User: The target is a SnoaL-like domain-containing protein from Actinomycetes, possibly a single domain of it.

Target sequence: MLTPEIIAAREQVLAAHLDGESAKDVDAVLATFGGEPAYDLVSAGKTVRGSDDVRKFLQTFFDSMGPNTHIGEAFYHGDDATAVEVLTVFPDGFDGQQTGQVVEVRSMGVFLFDGAEMHTEKLYADVTPLVPFMPWLLDD

Starting nanobody, numbered sequentially along the chain: QVQLQESGGGLVQAGGSLRLSCAASGSIADALALTWYRQAPGKQREWVATMNFRGILQYASSVEGRFTLSRDNAKNTVYLQMNSLKPEDTAVYYCNLYRDKTDYWGQGTQVTVSS

The predicted pose of the binder on its target:
Amino acid sequence: MLTPEIIAAREQVLAAHLDGESAKDVDAVLATFGGEPAYDLVSAGKTVRGSDDVRKFLQTFFDSMGPNTHIGEAFYHGDDATAVEVLTVFPDGFDGQQTGQVVEVRSMGVFLFDGAEMHTEKLYADVTPLVPFMPWLLDD
Amino acid sequence: QVQLQESGGGLVQAGGSLRLSCAASGSIADALALTWYRQAPGKQREWVATMNFRGILQYASSVEGRFTLSRDNAKNTVYLQMNSLKPEDTAVYYCNLYRDKTDYWGQGTQVTVSS
């Protein structure tokens, strides 16, 4: 059941999650998941499950990208998930080339919850710019 | 429209310190990012440090531990404290405010670090 208390708790989890990603802090991001974490990279048809594999994914993700900030611009709460329109701002490009130019990327995160306990992020994003850093995104 | 003006640059001996200021003609409270860049002659503009709208700080590896980015919203001013300066820090330093899909730039302030 979706209550004001659950909504408030979810928003705290999501703020910490996005702040962890902005700080490139793998431990902070992992701490926002309850139990076994998962990333579902929906546009690529790939899923990363479990603390070890998610940690490796996050480390590669953070190392391959320039400085950035994730902003939750809109939140849509349902019983089992909260969807977030995310703006990511890259003050030095998003591909790790450090161009000295601001770039914006927009995505949607669908965050799956048991009550206020997050367990999965479904990422709806154009992952094409990530392929040079994560070639496994193209694997069968 | 927001206008930005950098100040505080100058000539300093290696190992010294400078504090750069970036005064905005309007509010900086709603900025998504407050960034310092630098550009040495003949080189591409280089990202130095960013403070995001949540107050999270990120620094280029070349300056981390030596430079500190801060702001004073009441004065609409961004600061870059530069300690342990090295000759390779010599550049024109530019302040940037990012808001509403728009970059606002200052004219830059020269920092010269002599050996």
């Amino acid at each position: 059941m979706l209550t004001p208390e659950i909504i408030a708790a979810r928003e705290q989890v999501l703020a910490a999650h996005l702040d962890g990603e902005s700080a490139k802090d793998v431990d902070a991001v992992l701490a926002t998941f309850g139990g076994e974490p998962a990333y579902d990279l929906v546009s690529a048809g790939k899923t990363v499950r479990g603390s070890d594999d998610v940690r490796k994914f996050l480390q590669t993700f953070f190392d391959s990208m320039g400085p950035n900030t994730h902003i939750g611009e809109a939140f849509y709460h349902g019983d089992d998930a909260t969807a977030v329109e995310v703006l990511t701002v890259f003050p030095d490009g998003f591909d790790g080339q450090q161009t000295g130019q601001v770039v914006e990327v927009r995505s949607m995160g669908v965050f799956l919850f048991d009550g206020a306990e997050m367990h999965t992020e479904k990422l709806y994003a154009d992952v094409t710019p990530l392929v040079p850093f994560m070639p496994w995104l193209l694997d069968d | 429209q927001v206008q930005l003006q950098e100040s505080g640059g100058g000539l300093v001996q290696a190992g010294g310190s400078l504090r750069l200021s970036c005064a905005a003609s309007g509010s900086i409270a709603d900025a998504l990012a407050l960034t310092w860049y630098r550009q040495a002659p003949g080189k591409q503009r280089e990202w130095v440090a960013t403070m995001n709208f949540r107050g999270i700080l990120q620094y280029a590896s070349s300056v981390e531990g030596r430079f500190t980015l801060s702001r004073d919203n009441a004065k609409n001013t961004v600061y870059l404290q530069m300690n342990s300066l090295k000759p390779e820090d010599t550049a024109v330093y530019y302040c940037n405010l990012y808001r509403d899909k728009t970059d606002y730039w200052g004219q830059g302030t020269q920092v010269t670090v002599s050996s």

Model: The structures and binding effects that follow are computed estimates, which only experiments could confirm.

User: Is the nanobody's T102V mutant a weaker or stronger partner for the target?

Model: Neither, by the predictions. Binder residue 102, in CDR3, makes no lasting contact as threonine or valine, so trading a hydroxyl for a methyl probably matters little. The binder's Ile56 picks up the target's Ser22, to no evident benefit. The starting design remains the reference, the best so far.

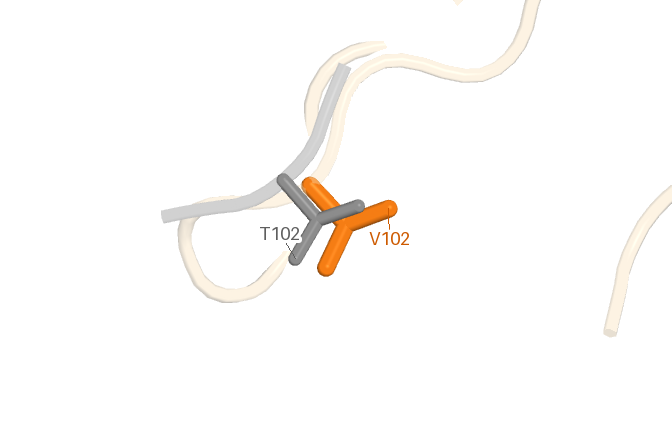
T102V has no target residue near enough to draw; close-ups show old side chains in gray, new ones in orange and target residues in blue. Each close-up shows one of several predicted models, with close polar atoms joined by dashes; the text goes by what most predictions agree on, which may be fewer bonds.

User: Does the I56H mutant hold on to the target more tightly?

Model: Seemingly not; its predicted grip loosens. The binder's Ile56, in CDR2, rests against Asp19 and Ala23 on a target helix. Histidine keeps Asp19 but loses Ala23, suggesting that a flat, polar ring suits alanine's methyl group less well than a branched hydrocarbon does. Ile56 stays.

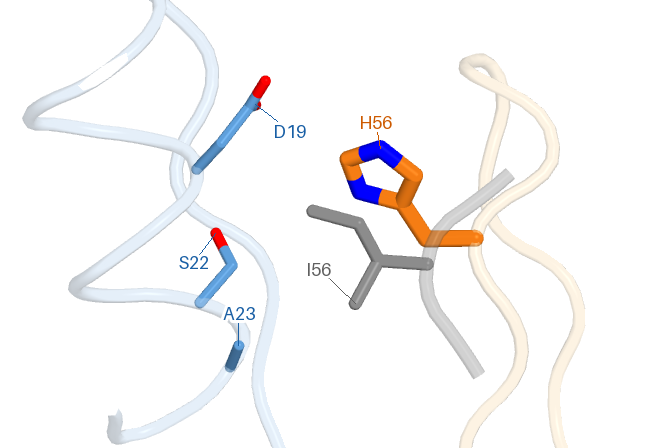
I56H beside the target's Asp19, Ser22 and Ala23.

User: Assume N52T+Y98K were introduced. Is binding predicted to drop?

Model: Yes, sharply. The binder's Asn52, in CDR2, hydrogen-bonds to the target's Thr69. Its Tyr98, in CDR3, lies against the target's Val89, Val102 and Glu104 and hydrogen-bonds to that glutamate. The mutant has no reliable modelled placement, so its contacts cannot be read. Both changes disturb polar partnerships, but this pair cannot separate their effects. Neither is kept.

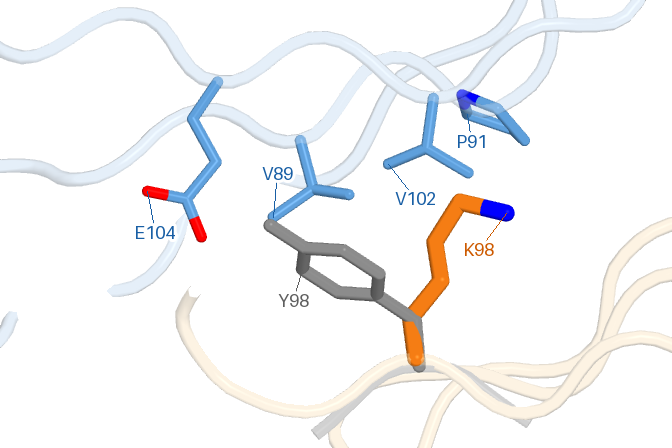
Y98K, with the mutant laid onto the reference's pose, near the target's Val89, Pro91, Val102 and Glu104.

User: What would you expect R54L+Y98L to do to the strength of binding, if anything?

Model: I would expect it to weaken greatly. The binder's Arg54, in CDR2, forms a salt bridge with the target's Asp19. Leucine can replace neither that charge nor Tyr98's hydrogen bond to the target's Glu104. Again no trustworthy binding arrangement emerges, and either change could be responsible. The reference stands.

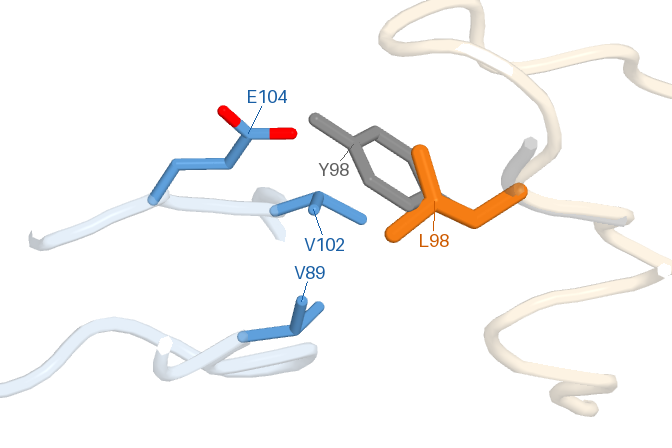
Y98L, with the mutant overlaid on the reference's pose, near the target's Val89, Val102 and Glu104.

User: Is R54N a weaker or stronger partner?

Model: Weaker, the predictions suggest. Short, neutral asparagine gives up the salt bridge and only grazes the target's Asp19, Thr69 and His70. The binder's Ile56 also loses the target's Ala23, and its Tyr98 loses Val89. Arginine's reach and charge probably help seat the wider interface, so it stays.

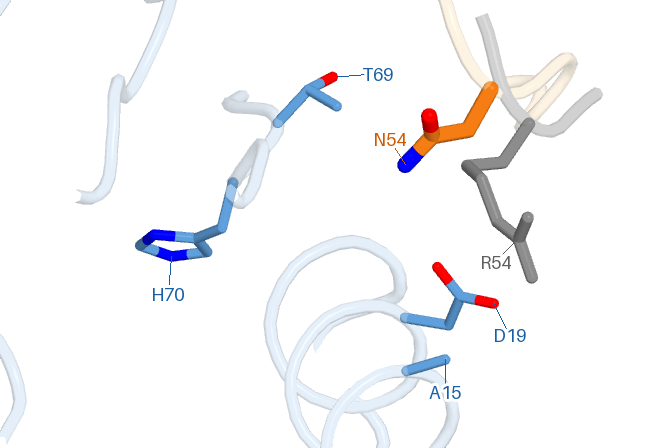
R54N among the target's Ala15, Asp19, Thr69 and His70.

User: Does Y98K alone hold on more tightly?

Model: No, its predicted grip loosens greatly, and the complex cannot be modelled with confidence. Lysine could in principle pair with the target's Glu104, but a flexible, charged chain is probably a poor substitute for a ring covering the target's Val89 and Val102. This change alone could account for the N52T+Y98K result, and it is discarded.

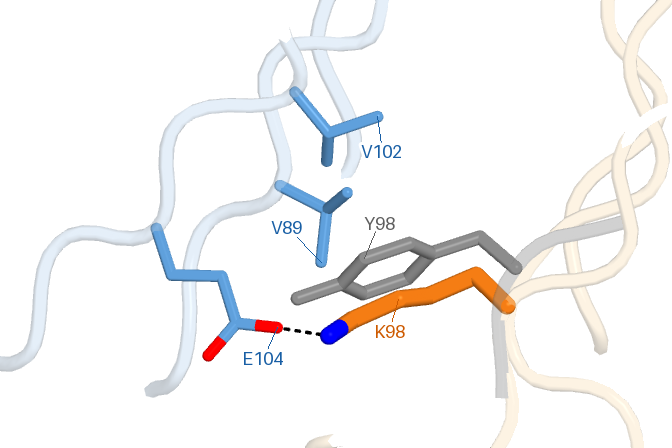
Y98K near the target's Val89, Val102 and Glu104.

User: With F53D, is binding predicted to drop?

Model: No, it is predicted to stay level. The binder's Phe53, in CDR2, leans on Thr69 and Ile71 in a target strand, whereas aspartate merely brushes Ile71. The binder's Ile56 gains the target's Ser22. Since so drastic a swap is tolerated, the ring seems to contribute little. The reference is unchanged.

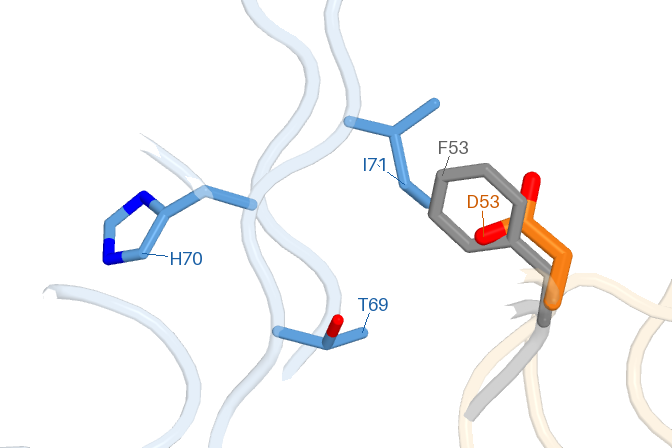
F53D alongside the target's Thr69, His70 and Ile71.

User: What would you expect from Y98P?

Model: Much weaker predicted binding, with no dependable placement on the target. Proline has neither the reach to cover the target's valines nor a hydroxyl for its Glu104. It also removes a backbone NH and may distort the base of CDR3. It is not adopted.

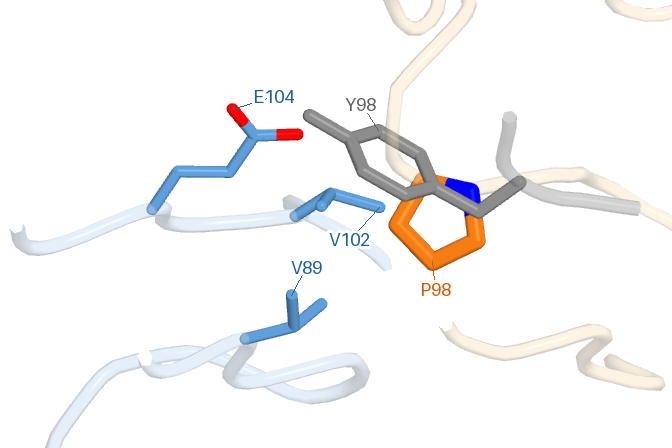
Y98P by the target's Val89, Val102 and Glu104.

User: Is Y98F a weaker or stronger partner?

Model: Far weaker in the predictions, again without a convincing bound structure. Phenylalanine keeps the ring and lacks only the hydroxyl. That points to the hydrogen bond with the target's Glu104 as an important anchor, which nonpolar contact alone does not replace. Tyr98 stays.

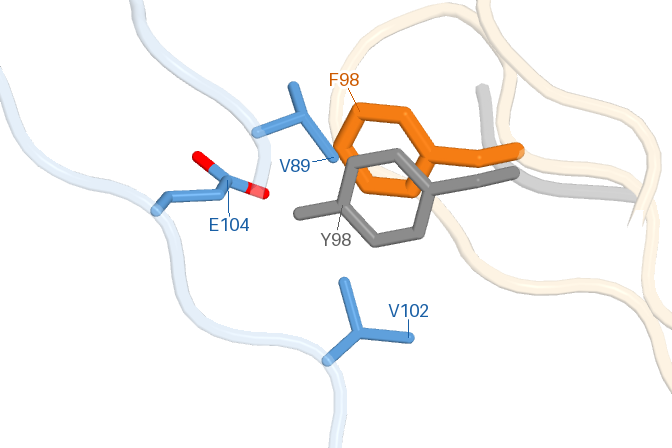
Y98F facing the target's Val89, Val102 and Glu104.

User: Does T35R hold on more tightly?

Model: Seemingly not; its computed grip is far looser. The binder's Thr35, in CDR1, just skims the target's Pro91. The arginine mutant's position is uncertain, but a long, charged side chain plausibly crowds this spot, where the binder's Tyr37, Trp47 and Thr50 already gather around that proline. Thr35 is retained.

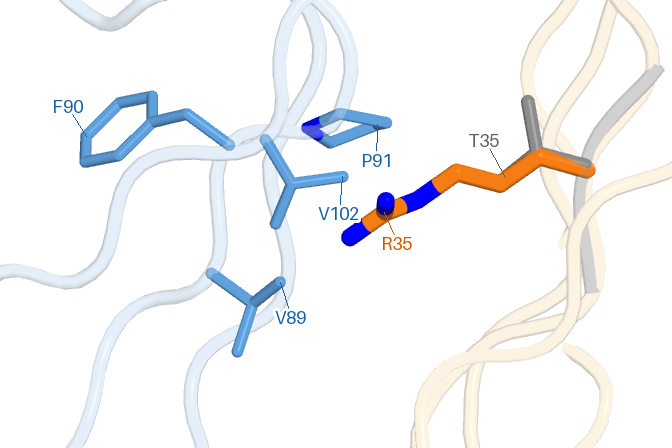
T35R, with the mutant laid onto the reference's pose, near the target's Val89, Phe90, Pro91 and Val102.

User: Assume L32I+F53Y were introduced. Is binding predicted to drop?

Model: No, it is predicted to rise. The binder's Leu32, in CDR1, hardly reaches the target's Ile71 and Leu87, while isoleucine settles against Ile71 and Val89. The binder's Tyr53 keeps the target's Ile71 but loses Thr69, and its Ile56 gains Ser22. A closer fit to the nonpolar strand surface is a plausible explanation, though this mutant cannot divide the credit between the changes. Both enter the new reference.

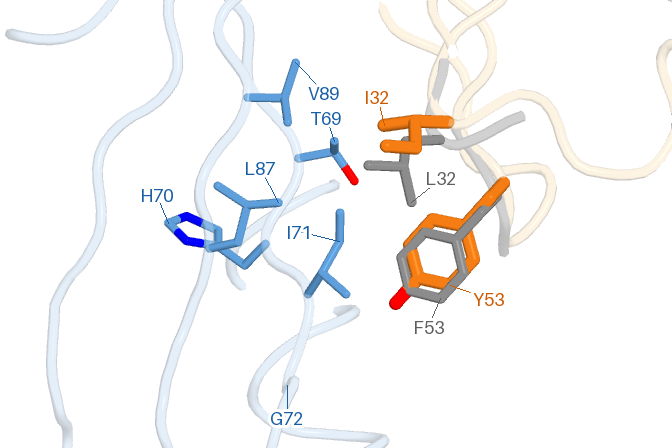
L32I+F53Y near the target's Thr69, Ile71, Leu87 and Val89.

User: What would you expect D103Q to do?

Model: I would expect stronger binding. The binder's Asp103, in CDR3, has only a marginal contact with the target's Val102 in this reference. Glutamine lies against that valine and hydrogen-bonds to the backbone of the target's Gly100. It is longer and neutral, and its amide can donate a hydrogen bond, which probably suits this loop. Gln103 joins the reference.

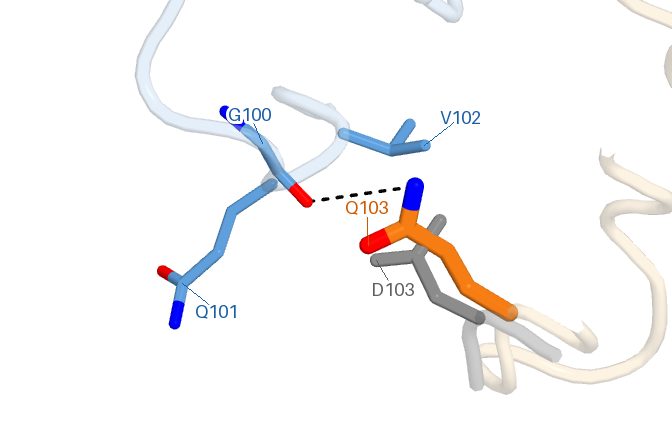
D103Q next to the target's Gly100, Gln101 and Val102.

User: Is N52L+I56L a weaker or stronger partner?

Model: It is predicted to be much weaker. The binder's Leu52 touches the target's Thr69 and Pro91 but cannot make asparagine's hydrogen bond to Thr69. Its Leu56 keeps the target's Ser22 and Ala23 but loses Asp19. Farther away, the binder's Gln103 loses its bond to the target's Gly100 backbone, while its Arg45 gains one there and its Tyr53 reaches Thr69. The lost hydrogen bonds may outweigh these additions, but neither change can be singled out. Both are dropped.

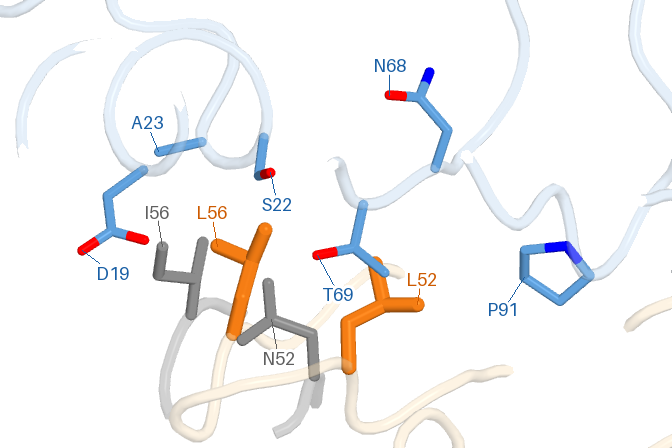
N52L+I56L near the target's Asp19, Ser22, Ala23, Thr69 and Pro91.

User: Does Y53H hold on more tightly?

Model: Seemingly not; its predicted grip stays similar. Histidine rests against the target's Ile71 just as tyrosine does, in keeping with an undemanding binder position. Tyr53 remains in the reference.

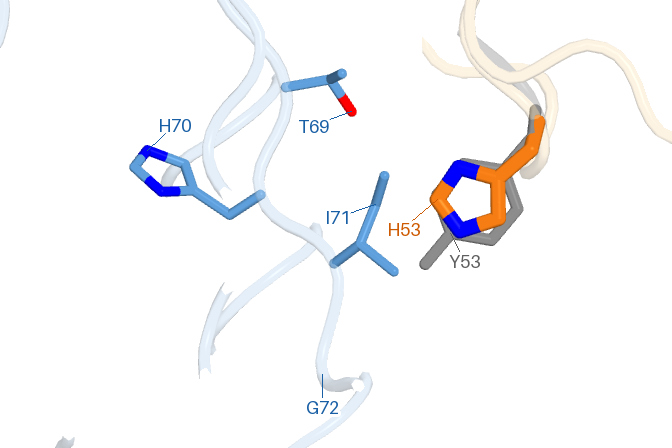
Y53H beside the target's Thr69, His70, Ile71 and Gly72.

User: With A33L, is binding predicted to drop?

Model: No, the prediction is a rise. The binder's Ala33, in CDR1, has no persistent target contact, whereas leucine reaches the target's Thr69, Val89 and Pro91. The binder's Trp47 also regains Pro91, although its Ile32 gives up Val89. Leucine likely fills vacant space over a mostly nonpolar patch. This mutant becomes the reference.

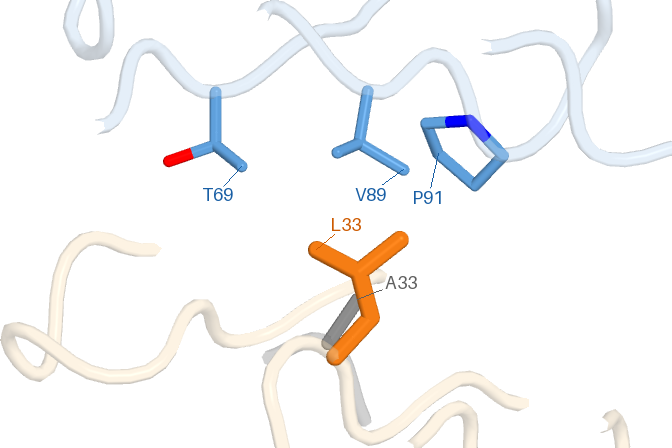
A33L against the target's Thr69, Val89 and Pro91.

User: What would you expect from Q103Y?

Model: A large loss of predicted binding. Tyrosine still touches the target's Val102, but the hydrogen bond to the Gly100 backbone disappears. Aspartate lacked that bond too, so glutamine's advantage probably lies in a well-placed amide more than in size. Gln103 stays.

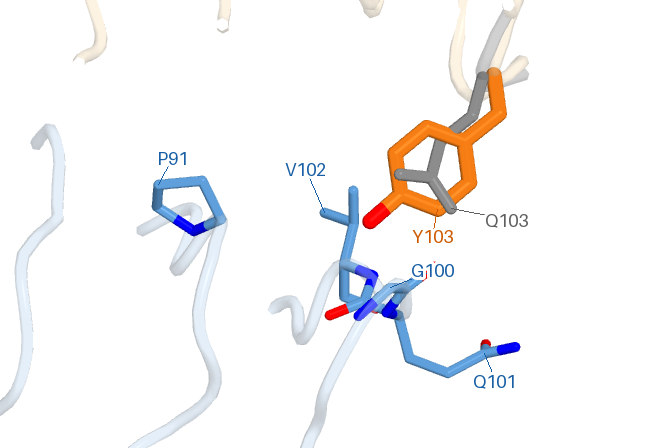
Q103Y near the target's Pro91, Gly100, Gln101 and Val102.

User: Is Y53F a weaker or stronger partner?

Model: Apparently neither, going by the predictions. Both rings contact the target's Ile71, so the hydroxyl seems dispensable. This reversal hints that L32I drove the gain from L32I+F53Y, although the surrounding binder has since changed. The reference keeps Tyr53.

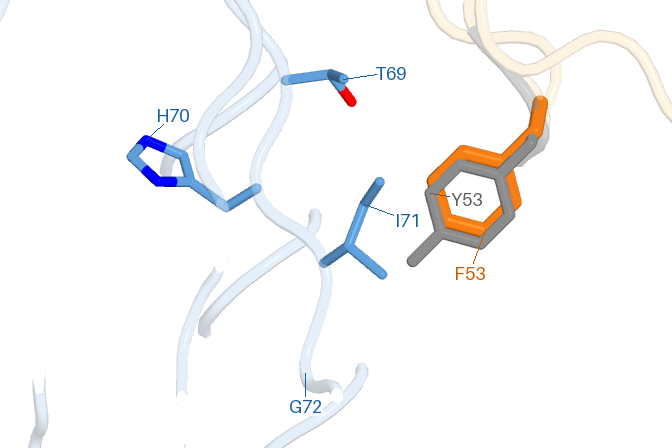
Y53F alongside the target's Thr69, His70, Ile71 and Gly72.

User: Does Y98L hold on more tightly?

Model: No, its predicted grip loosens. Leucine scarcely reaches the target's Val89 and Val102 and cannot hydrogen-bond to Glu104. The binder's Gln103 also loses its bond to the target's Gly100. Unlike the earlier mutants at this position, this one still has a readable interface, perhaps because the accumulated changes help hold it in place. Tyr98 is kept.

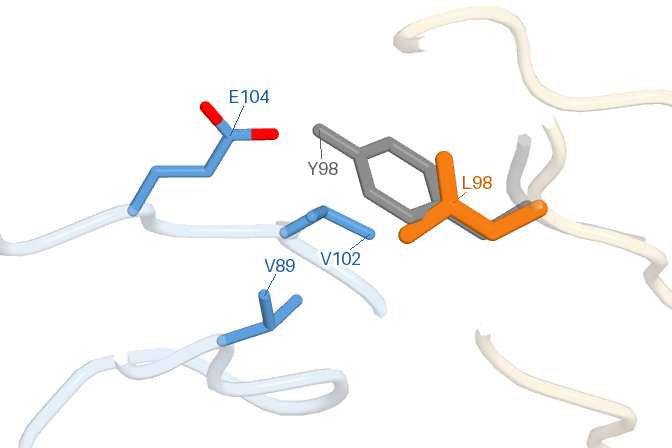
Y98L near the target's Val89, Val102 and Glu104.

User: Which design comes out best overall?

Model: The one carrying L32I+A33L+F53Y+D103Q. It is predicted to bind far better than the starting nanobody, with a confidently modelled interface.

Its sequence is: QVQLQESGGGLVQAGGSLRLSCAASGSIADAILLTWYRQAPGKQREWVATMNYRGILQYASSVEGRFTLSRDNAKNTVYLQMNSLKPEDTAVYYCNLYRDKTQYWGQGTQVTVSS

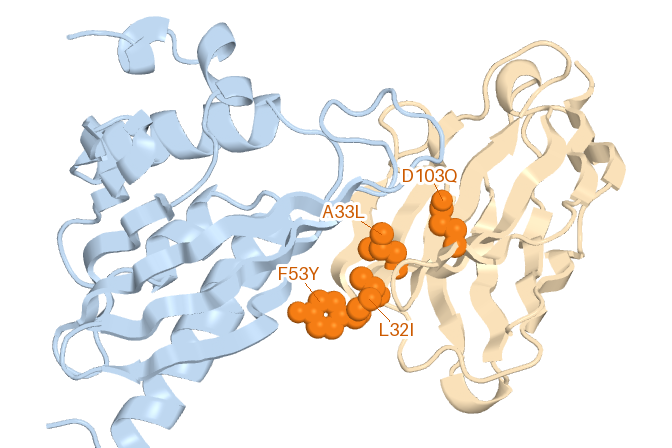
The whole final complex, with the target in pale blue, the binder in pale orange and the side chains that differ from the start as orange spheres.

User: What does this target want from a binder?

Model: The predictions favor precise polar anchors around a well-filled nonpolar patch. Binder position 98 prefers tyrosine, with its ring over the target's Val89 and Val102 and its hydroxyl on Glu104. Position 54 favors arginine for the target's Asp19, and position 103 favors glutamine for the target's Gly100 backbone. Asn52's bond to the target's Thr69 looks worth preserving, though that position was never changed alone.

Aliphatic side chains suit binder positions 32, 33 and 56: isoleucine against the target's Ile71, leucine across Thr69, Val89 and Pro91, and isoleucine along the helix at Ala23. The binder's Tyr37, Trp47, Thr50, Gln58 and Trp105 complete the modelled interface, mainly against the target's loops, but their preferences are untested. Binder positions 53 and 102 tolerate the substitutions tried.

The predictions argue against arginine at binder position 35, histidine at 56 and tyrosine at 103, and against giving up an anchoring hydrogen bond or salt bridge, even through a change as small as Y98F.